Target, a Staphylococcus transcriptional regulator with a SarA/SarZ/Rot-like helix-turn-helix domain (possibly only part of the protein): MQSPMTQTSESIFYYELHRKQLLNQVKKHYDLKLNDLLFLKHLLACDSTCIPLYQVKRNLTFSLMEVHKSLTTLTDQRIIGKKRSNEDERKVFITLTEEQIEKIKQLLNEFEVLQQNVLQGMN

Starting nanobody: EVQLQASGGGFVQPGGSLRLSCAASGSLDGILFIGWFRQAPGKEREFVSAIGLSPSSNSYYADSVKGRFTISRDNSKNTVYLQMNSLRAEDTATYYCAPVGSRGWSLRYSYWGQGTQVTVSS

The two are predicted to dock like this:
């Protein structure tokens, strides 16, 4: 019956403890970081198969370094693609195939189970 | 390597019950949970329930099904069950079972299979 969300300082400590556990599981089982999952969630929210990188940078609170790290990680693992503009090779676009979109959705669904394991295991 | 097959769906009136089965073939090594997910037409797939594969594992439920659904496992048959009681119209969906926390996820074929249809209607 008692809601942990009514005690702000307790809620912060509770989330920080469980955030570590969640990061460890994501790294262990998917070889990804939590920032990579947030990056992918934003890509799906764009509802497009070709997304300008500058748009992702503008919409996320990531530093340029963090954007580059996630872009490199996700591209190297072939979870997403990238291409450069024909007109300006400094402009990078993120590309998504139908197969990649379905795999990303599957990953995010599995992440929900990991969150439930961490959060509900304390209750 | 692992293949999961969901079955046991059907038509049922509100307040009724169904029991879904998820049969596993192949190795479960490296998998944390077997989870149930559902998808109604025009909606995104959502989490329903999950059970851990260790002997001391916990079971987890989405808030919308707590108290009505029970997940269980038969280790001798490599089968996970979802007992669904007090069914409501909003439980109507295709139900899927899938492994959770498997290494090499990005190289696998779809985990979702065909699913099993549950229709709750008067």
């Amino acid at each position: 019956m008692q809601s942990p969300m009514t005690q702000t300082s307790e809620s912060i400590f509770y989330y920080e403890l469980h955030r570590k556990q969640l990061l460890n599981q994501v790294k262990k089982h998917y070889d990804l970081k939590l920032n990579d999952l947030l990056f992918l969630k934003h890509l799906l929210a764009c509802d497009s198969t070709c997304i300008p990188l500058y748009q992702v940078k503008r919409n996320l609170t990531f530093s340029l370094m963090e954007v580059h790290k996630s872009l490199t990680t996700l591209t190297d693992q072939r979870i997403i693609g990238k291409k450069r503009s024909n007109e300006d090779e400094r402009k990078v676009f993120i590309t998504l195939t139908e197969e990649q979109i379905e795999k990303i959705k599957q990953l995010l669904n599995e992440f929900e189970v990991l969150q439930q394991n961490v959060l509900q295991g304390m209750n | 390597e692992v293949q999961l097959q969901a079955s046991g769906g059907g038509f049922v009136q509100p307040g009724g019950s169904l029991r879904l089965s998820c049969a596993a073939s192949g190795s479960l090594d490296g998998i944390l949970f077997i989870g149930w997910f559902r998808q109604a037409p025009g909606k995104e797939r959502e989490f329903v329930s999950a059970i851990g594969l260790s002997p001391s594992s916990n079971s987890y439920y989405a808030d919308s099904v707590k108290g009505r659904f029970t997940i269980s496992r038969d280790n001798s048959k490599n089968t996970v069950y979802l007992q669904m009681n007090s069914l409501r119209a909003e439980d109507t969906a295709t139900y899927y079972c899938a492994p959770v926390g498997s290494r090499g996820w990005s190289l696998r074929y779809s985990y979702w299979g065909q699913g099993t249809q549950v229709t709750v209607s008067s």

The site is mostly helical, centring on target Glu99 to Gln120, with further residues from Gln25 to Leu32 and Gln77 to Ile79. Both chains are numbered sequentially, without an antibody numbering scheme. Binding was never measured, and all structures and outcomes here are computed. Each step modifies the reference, the best design so far, beginning with the starting nanobody.

## Step 1: R103T

R103T replaces a long, positive CDR3 side chain with a short polar one. Its earlier contacts are unknown, since the starting nanobody cannot be placed reliably on the target. The variant is predicted to bind more weakly. It too has no dependable pose, leaving the loss unexplained.

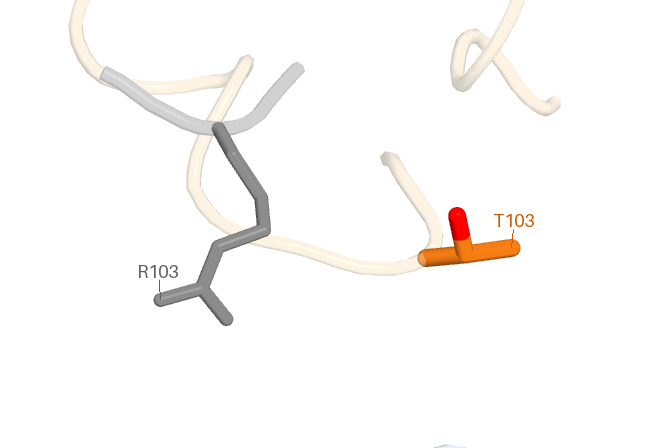
R103T with the old binder overlaid on the new pose, old side chain gray and new orange; target residues, blue in these close-ups, are too distant to appear. Each close-up shows one of several predicted models, with close polar atoms joined by dashes; the discussion ignores those that don't recur across predictions.

## Step 2: Y111D

Y111D exchanges a CDR3 aromatic ring, also without known partners, for a small acid. A weaker binder is expected. Placement remains uncertain, so no contact accounts for the result.

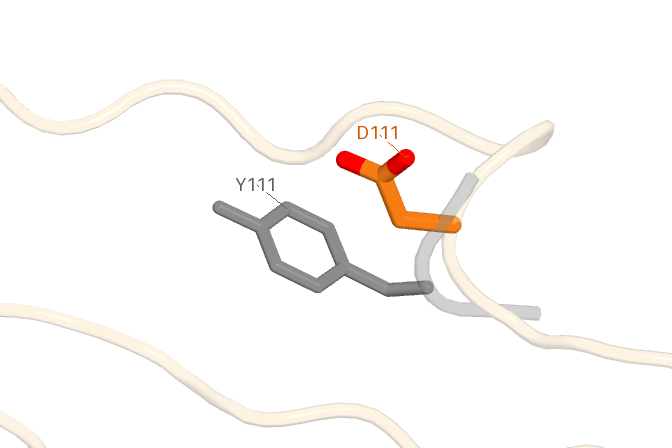
Y111D with the old binder overlaid on the new pose and no target residue near enough to draw.

## Step 3: S106W+L107D

S106W+L107D adds a large ring and an acid at adjacent CDR3 positions, neither with assignable contacts so far. The design is predicted to bind more tightly and becomes the reference.

A defined pose emerges. Binder Trp106 lies against target Arg78, Ile79, Gln100, Lys103 and Ile104, and its backbone hydrogen-bonds to Lys103, while binder Asp107 finds no lasting partner. The indole plausibly anchors the loop among nonpolar side chains, although the two replacements are not separated.

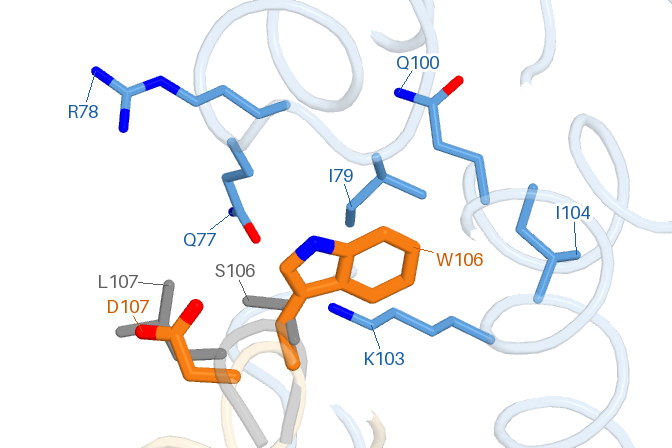
S106W+L107D beside target Arg78, Ile79, Gln100, Lys103 and Ile104.

## Step 4: V100I+S102D+Y109F

V100I+S102D+Y109F alters three CDR3 residues. Binder Val100 rests on target Glu110, Ser102 grazes target His29, and Tyr109 meets target Lys103 and Gln106. The result is expected to be a stronger binder, and all three replacements are carried forward.

Positions 100 and 102 keep their partners. Binder Phe109 additionally reaches target Leu107 and Glu110, and binder Leu32 gains target Leu114. Closer packing may explain the gain, but no single replacement can be credited.

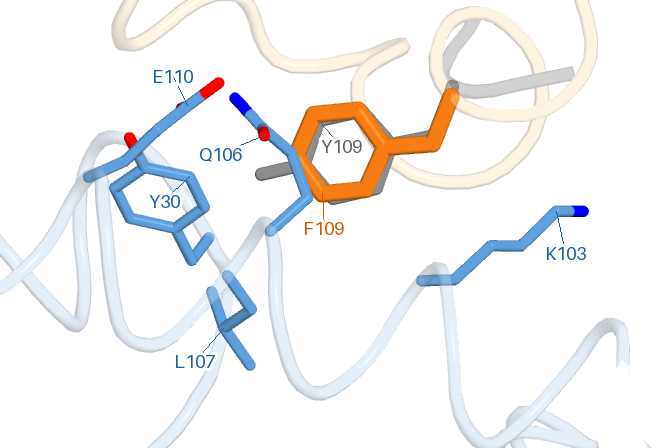
Y109F among target Tyr30, Lys103, Gln106, Leu107 and Glu110.

## Step 5: G101F+S110A

G101F+S110A changes two hydrogen-bonding CDR3 residues. The backbone of binder Gly101 bonds to target His29 and Tyr30, and binder Ser110 bonds to target Glu99 and Lys103. This variant is predicted to bind far more weakly and has no reliable pose. A ring may not fit where glycine approaches so closely, and alanine lacks serine's hydroxyl; either could be responsible.

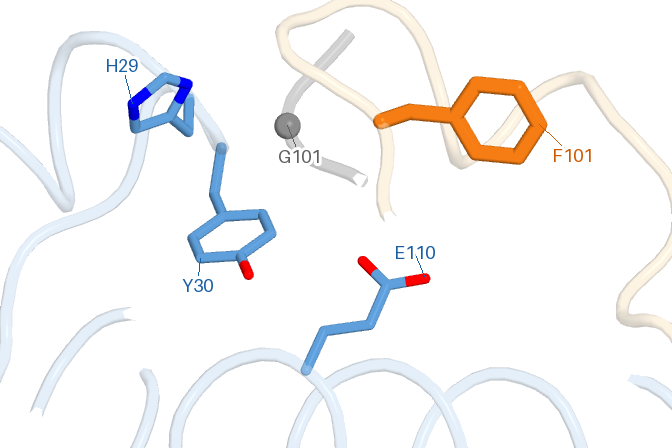
G101F near target His29, Tyr30 and Glu110.

## Step 6: F33N+A50Q

F33N+A50Q introduces amides in CDR1 and CDR2. Binder Phe33 covers target Val113, Leu114 and Asn117, while binder Ala50 only brushes Val113. A much weaker binder is expected, and its placement is uncertain. Asparagine probably covers this largely nonpolar patch poorly, though the glutamine may also interfere.

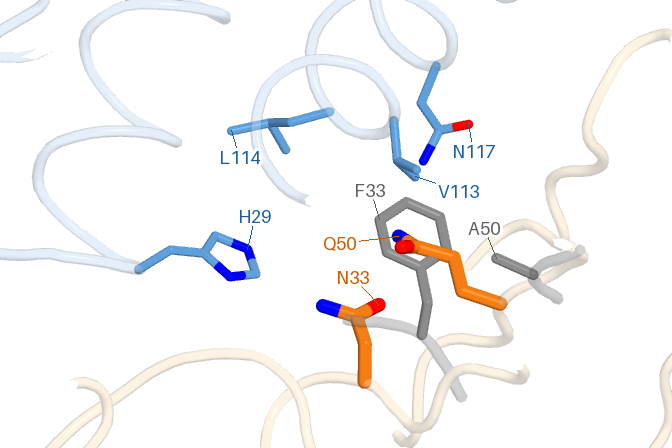
F33N+A50Q with target His29, Val113, Leu114 and Asn117.

## Step 7: P99T+I100V+D102S

P99T+I100V+D102S removes a CDR3 proline and restores two starting residues. Binder Ile100 sits against target Glu110, which Pro99 just reaches, and binder Asp102 skims target His29. The design is predicted to bind far more weakly, with no settled pose. Valine and serine supported a pose in step 3, so loss of the proline's backbone restraint is one suspect, though it is not isolated.

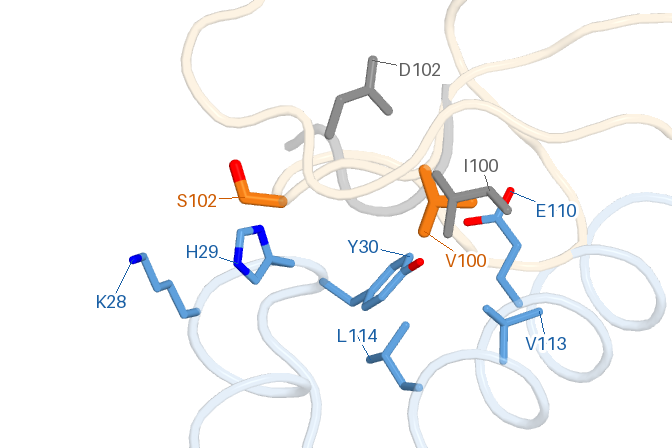
I100V and D102S overlaid on the earlier pose, near target His29, Tyr30 and Glu110.

## Step 8: I100A

I100A alone trims the binder side chain resting on target Glu110 to a methyl group. The variant is expected to be a much weaker binder and loses its defined pose. Isoleucine's bulk probably fills space against the helix or supports CDR3, mattering more than its short list of partners suggests.

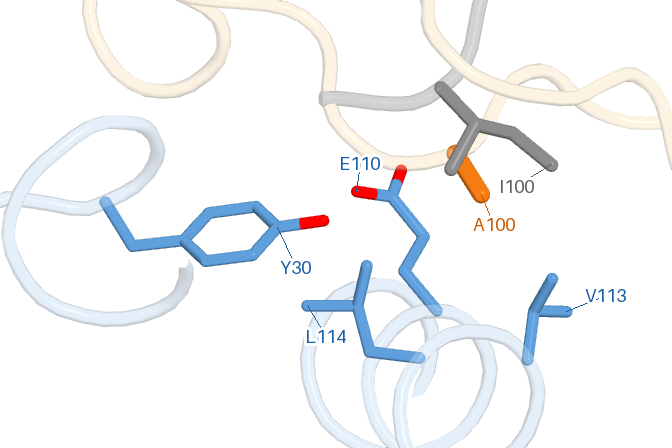
I100A beside target Tyr30, Glu110, Val113 and Leu114.

## Step 9: F33V

F33V puts a smaller hydrophobic residue in place of the binder ring on target Val113, Leu114 and Asn117. The nanobody is predicted to bind far more weakly and can no longer be placed with confidence. Together with step 6, this suggests that the position needs reach and breadth as well as hydrophobicity.

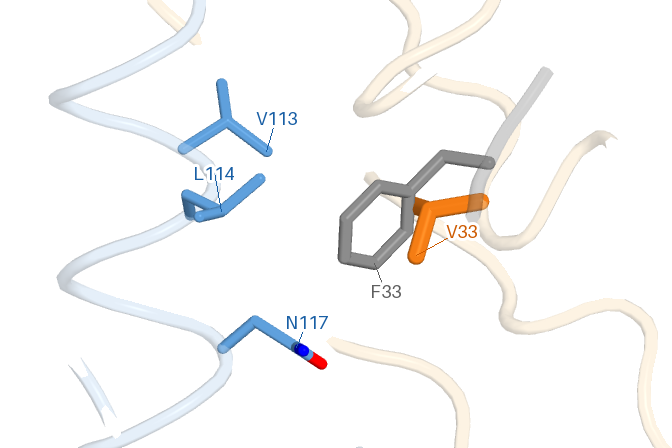
F33V facing target Val113, Leu114 and Asn117.

## Step 10: L32R+R108K

L32R+R108K changes binder Leu32 in CDR1, which contacts target His29 and Leu114, and binder Arg108 in CDR3, which grazes target Glu110. A far weaker binder is expected.

Binder Arg32 keeps His29 and hydrogen-bonds to target Asn117 but leaves Leu114, and Lys108 has no persistent partner. Despite gains elsewhere, binder Trp105 loses target Leu32, Ile79 and its bond to the Tyr30 backbone. The new polar contacts apparently fail to repay the lost nonpolar packing.

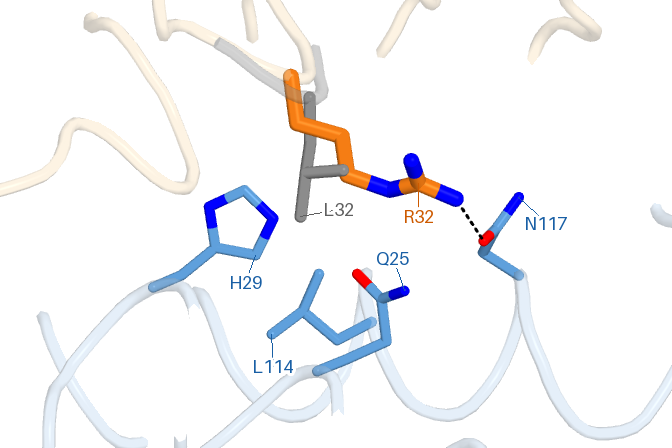
L32R among target Gln25, His29, Leu114 and Asn117.

## Step 11: I100S

I100S places a small polar residue where binder Ile100 meets target Glu110. The variant is predicted to bind much more weakly, without a dependable pose. A hydroxyl could in principle bond to glutamate, but the result matches alanine and again points to a need for nonpolar bulk.

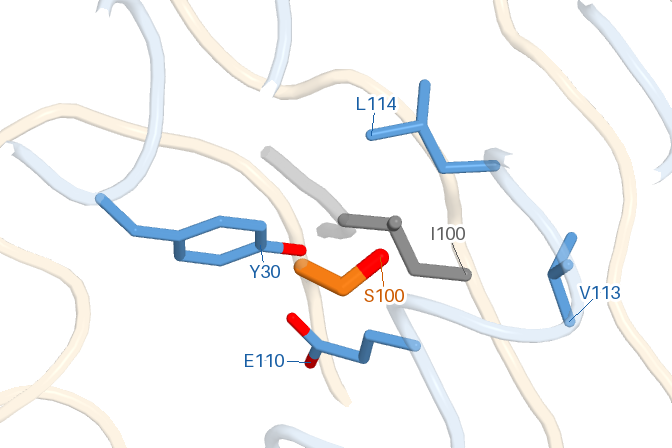
I100S beside target Tyr30, Glu110, Val113 and Leu114.

## Step 12: W106P+F109Y

W106P+F109Y changes two CDR3 rings. Binder Trp106 contacts target Ile79, Gln100, Lys103 and Ile104, and binder Phe109 contacts target Lys103, Gln106, Leu107 and Glu110. The pair is expected to give a weaker binder.

Pro106 retains only the backbone bond to Lys103, and Tyr109 lies against Lys103 alone. Binder Arg103 and Trp105 also lose bonds to the target backbone. Removing the indole may shift the loop, but this step cannot separate the replacements.

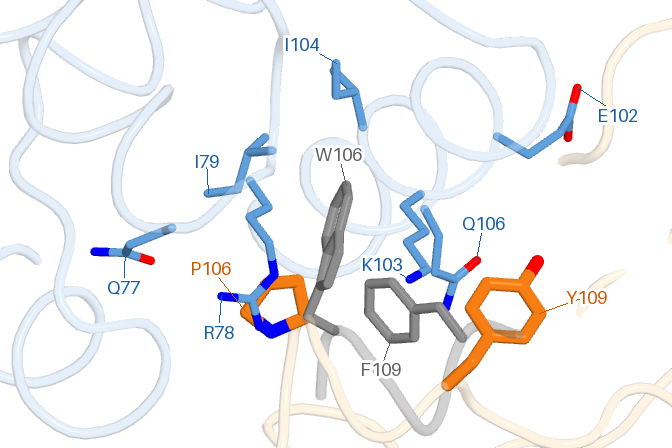
W106P+F109Y with target Ile79, Lys103, Ile104 and Gln106.

## Step 13: G104A+W106P+F109Y

G104A+W106P+F109Y changes the same two packed rings and adds a methyl group at binder Gly104, which has no stable target contact. This design is predicted to bind more weakly than the reference.

Ala104 gains no partner, Pro106 only skims target Gln77, Ile79 and Lys103, and Tyr109 lies against target Glu102, Lys103 and Gln106. Proline again seems too small to cover the indole's patch.

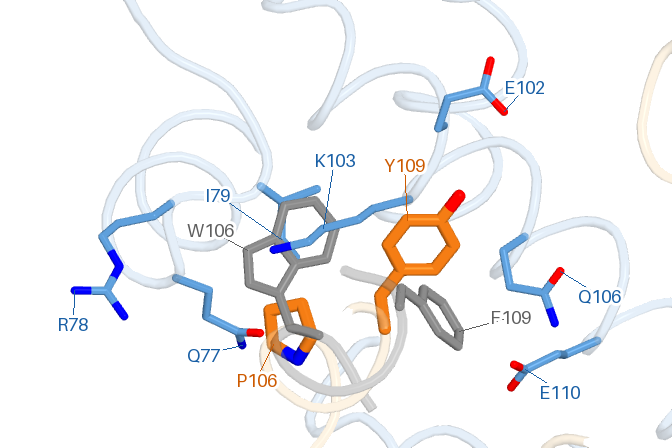
W106P+F109Y near target Gln77, Ile79, Glu102, Lys103 and Gln106.

## Step 14: F109Y

F109Y alone restores a hydroxyl to the binder ring lying on target Lys103, Gln106, Leu107 and Glu110. The variant is expected to be a stronger binder and becomes the reference.

Tyr109 keeps all four partners and adds a hydrogen bond to Glu110, which probably outweighs a new close approach between two acids, binder Glu44 and target Glu102. In hindsight, W106P is the likely liability in steps 12 and 13, and the gain in step 4 probably came from V100I, S102D or both.

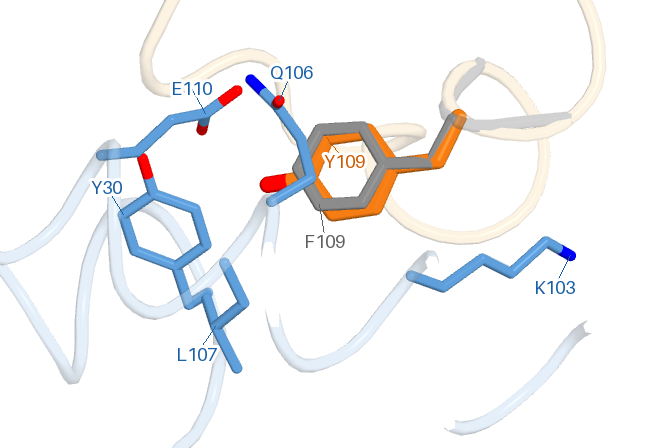
F109Y among target Tyr30, Lys103, Gln106, Leu107 and Glu110.

## Step 15: G52E

G52E adds an acidic side chain at a CDR2 glycine with no lasting target contact. The design is predicted to bind more weakly.

Binder Glu52 hydrogen-bonds to target Asn117, and binder Arg103 gains a bond to the target Lys27 backbone and a salt bridge with target Asp31. However, binder Trp105 loses target Leu32, Tyr109 loses target Leu107, and Ser110 loses its bond to target Glu99. Peripheral gains seem to come at the expense of central packing.

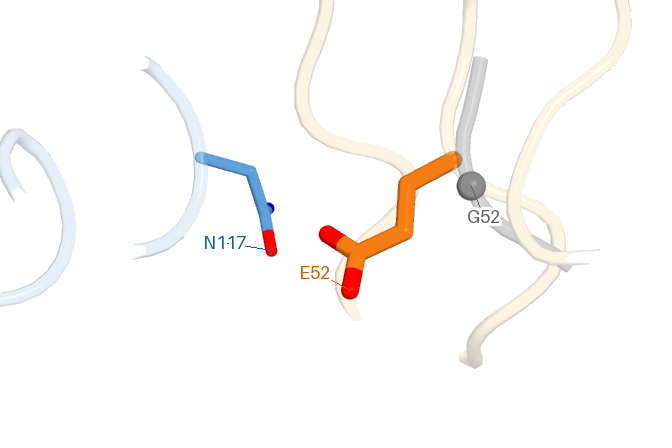
G52E next to target Asn117.

## Step 16: L32S+I100R

L32S+I100R replaces two aliphatic binder residues, Leu32 on target His29 and Leu114, and Ile100 on target Glu110. A much weaker binder is expected, and no reliable pose remains. Arginine might have paired with Glu110, but the result fits a preference for nonpolar side chains at these positions, without showing which replacement costs more.

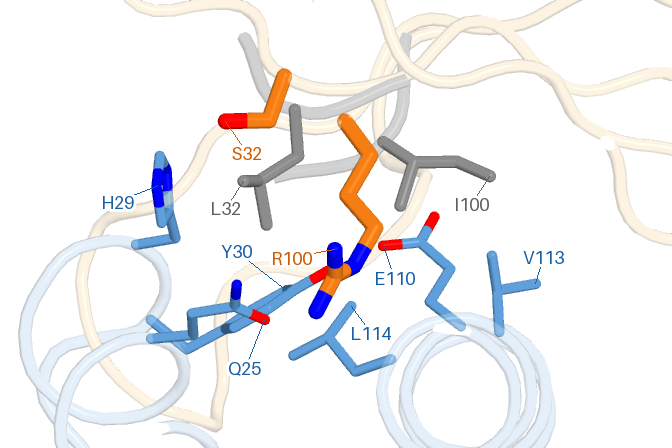
L32S+I100R overlaid on the earlier pose, with target His29, Tyr30, Glu110 and Leu114.

## Step 17: D29S+G52E+S59K

D29S+G52E+S59K changes one CDR1 and two CDR2 residues, none in steady contact with the target. The variant is predicted to bind more weakly.

Binder Glu52 again bonds to target Asn117, while Ser29 and Lys59 find no partners. Binder Trp105 loses target Leu32, and Tyr109 loses both target Leu107 and its bond to target Glu110. The resemblance to step 15 implicates G52E.

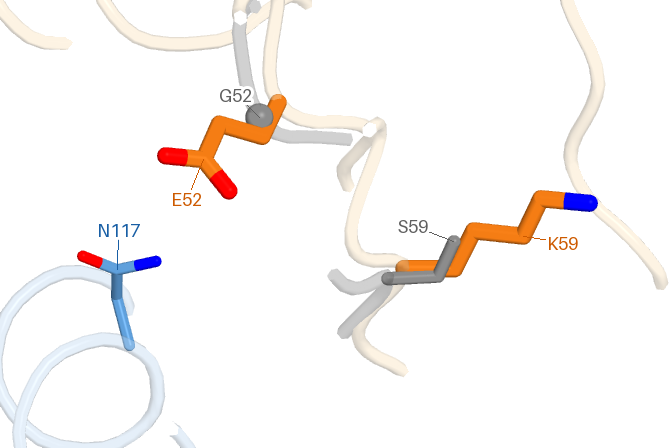
G52E and S59K, with target Asn117.

## The final design and what the target wants

The best design is that of step 14, carrying V100I+S102D+S106W+L107D relative to the start. It is predicted to bind far more tightly than the starting nanobody, with moderate confidence in the modelled interface.

Final nanobody: EVQLQASGGGFVQPGGSLRLSCAASGSLDGILFIGWFRQAPGKEREFVSAIGLSPSSNSYYADSVKGRFTISRDNSKNTVYLQMNSLRAEDTATYYCAPIGDRGWWDRYSYWGQGTQVTVSS

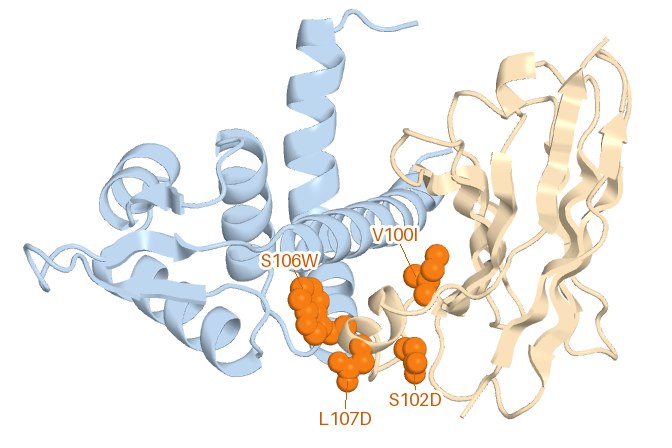
The final complex, target pale blue and binder pale orange, with side chains that differ from the start as orange spheres.

The predictions favor broad aromatic packing from CDR3 and CDR1. Binder Trp106 covers target Ile79, Gln100, Lys103 and Ile104, while binder Trp105, never varied, covers target Tyr30, Leu32, Ile79 and Leu107. Binder position 109 suits tyrosine, which both packs along the helix and bonds to target Glu110. Position 100 suits a bulky aliphatic residue such as isoleucine, and binder Leu32 and Phe33 supply nonpolar cover around target Leu114.

Binder Gly101 and Ser110 provide hydrogen bonds and, like Pro99, appear worth keeping, though each was changed only in combination. The nanobody's unvaried Phe37, Phe47, Tyr60 and Trp112 extend the interface along target Gln106 to Asn117, and its Glu44 pairs with target Lys105.

The predictions disfavor shrinking binder positions 33 or 100, proline at 106 and glutamate at 52. They also argue against new polar contacts at the rim, such as those to target Asn117, when these come with looser CDR3 packing.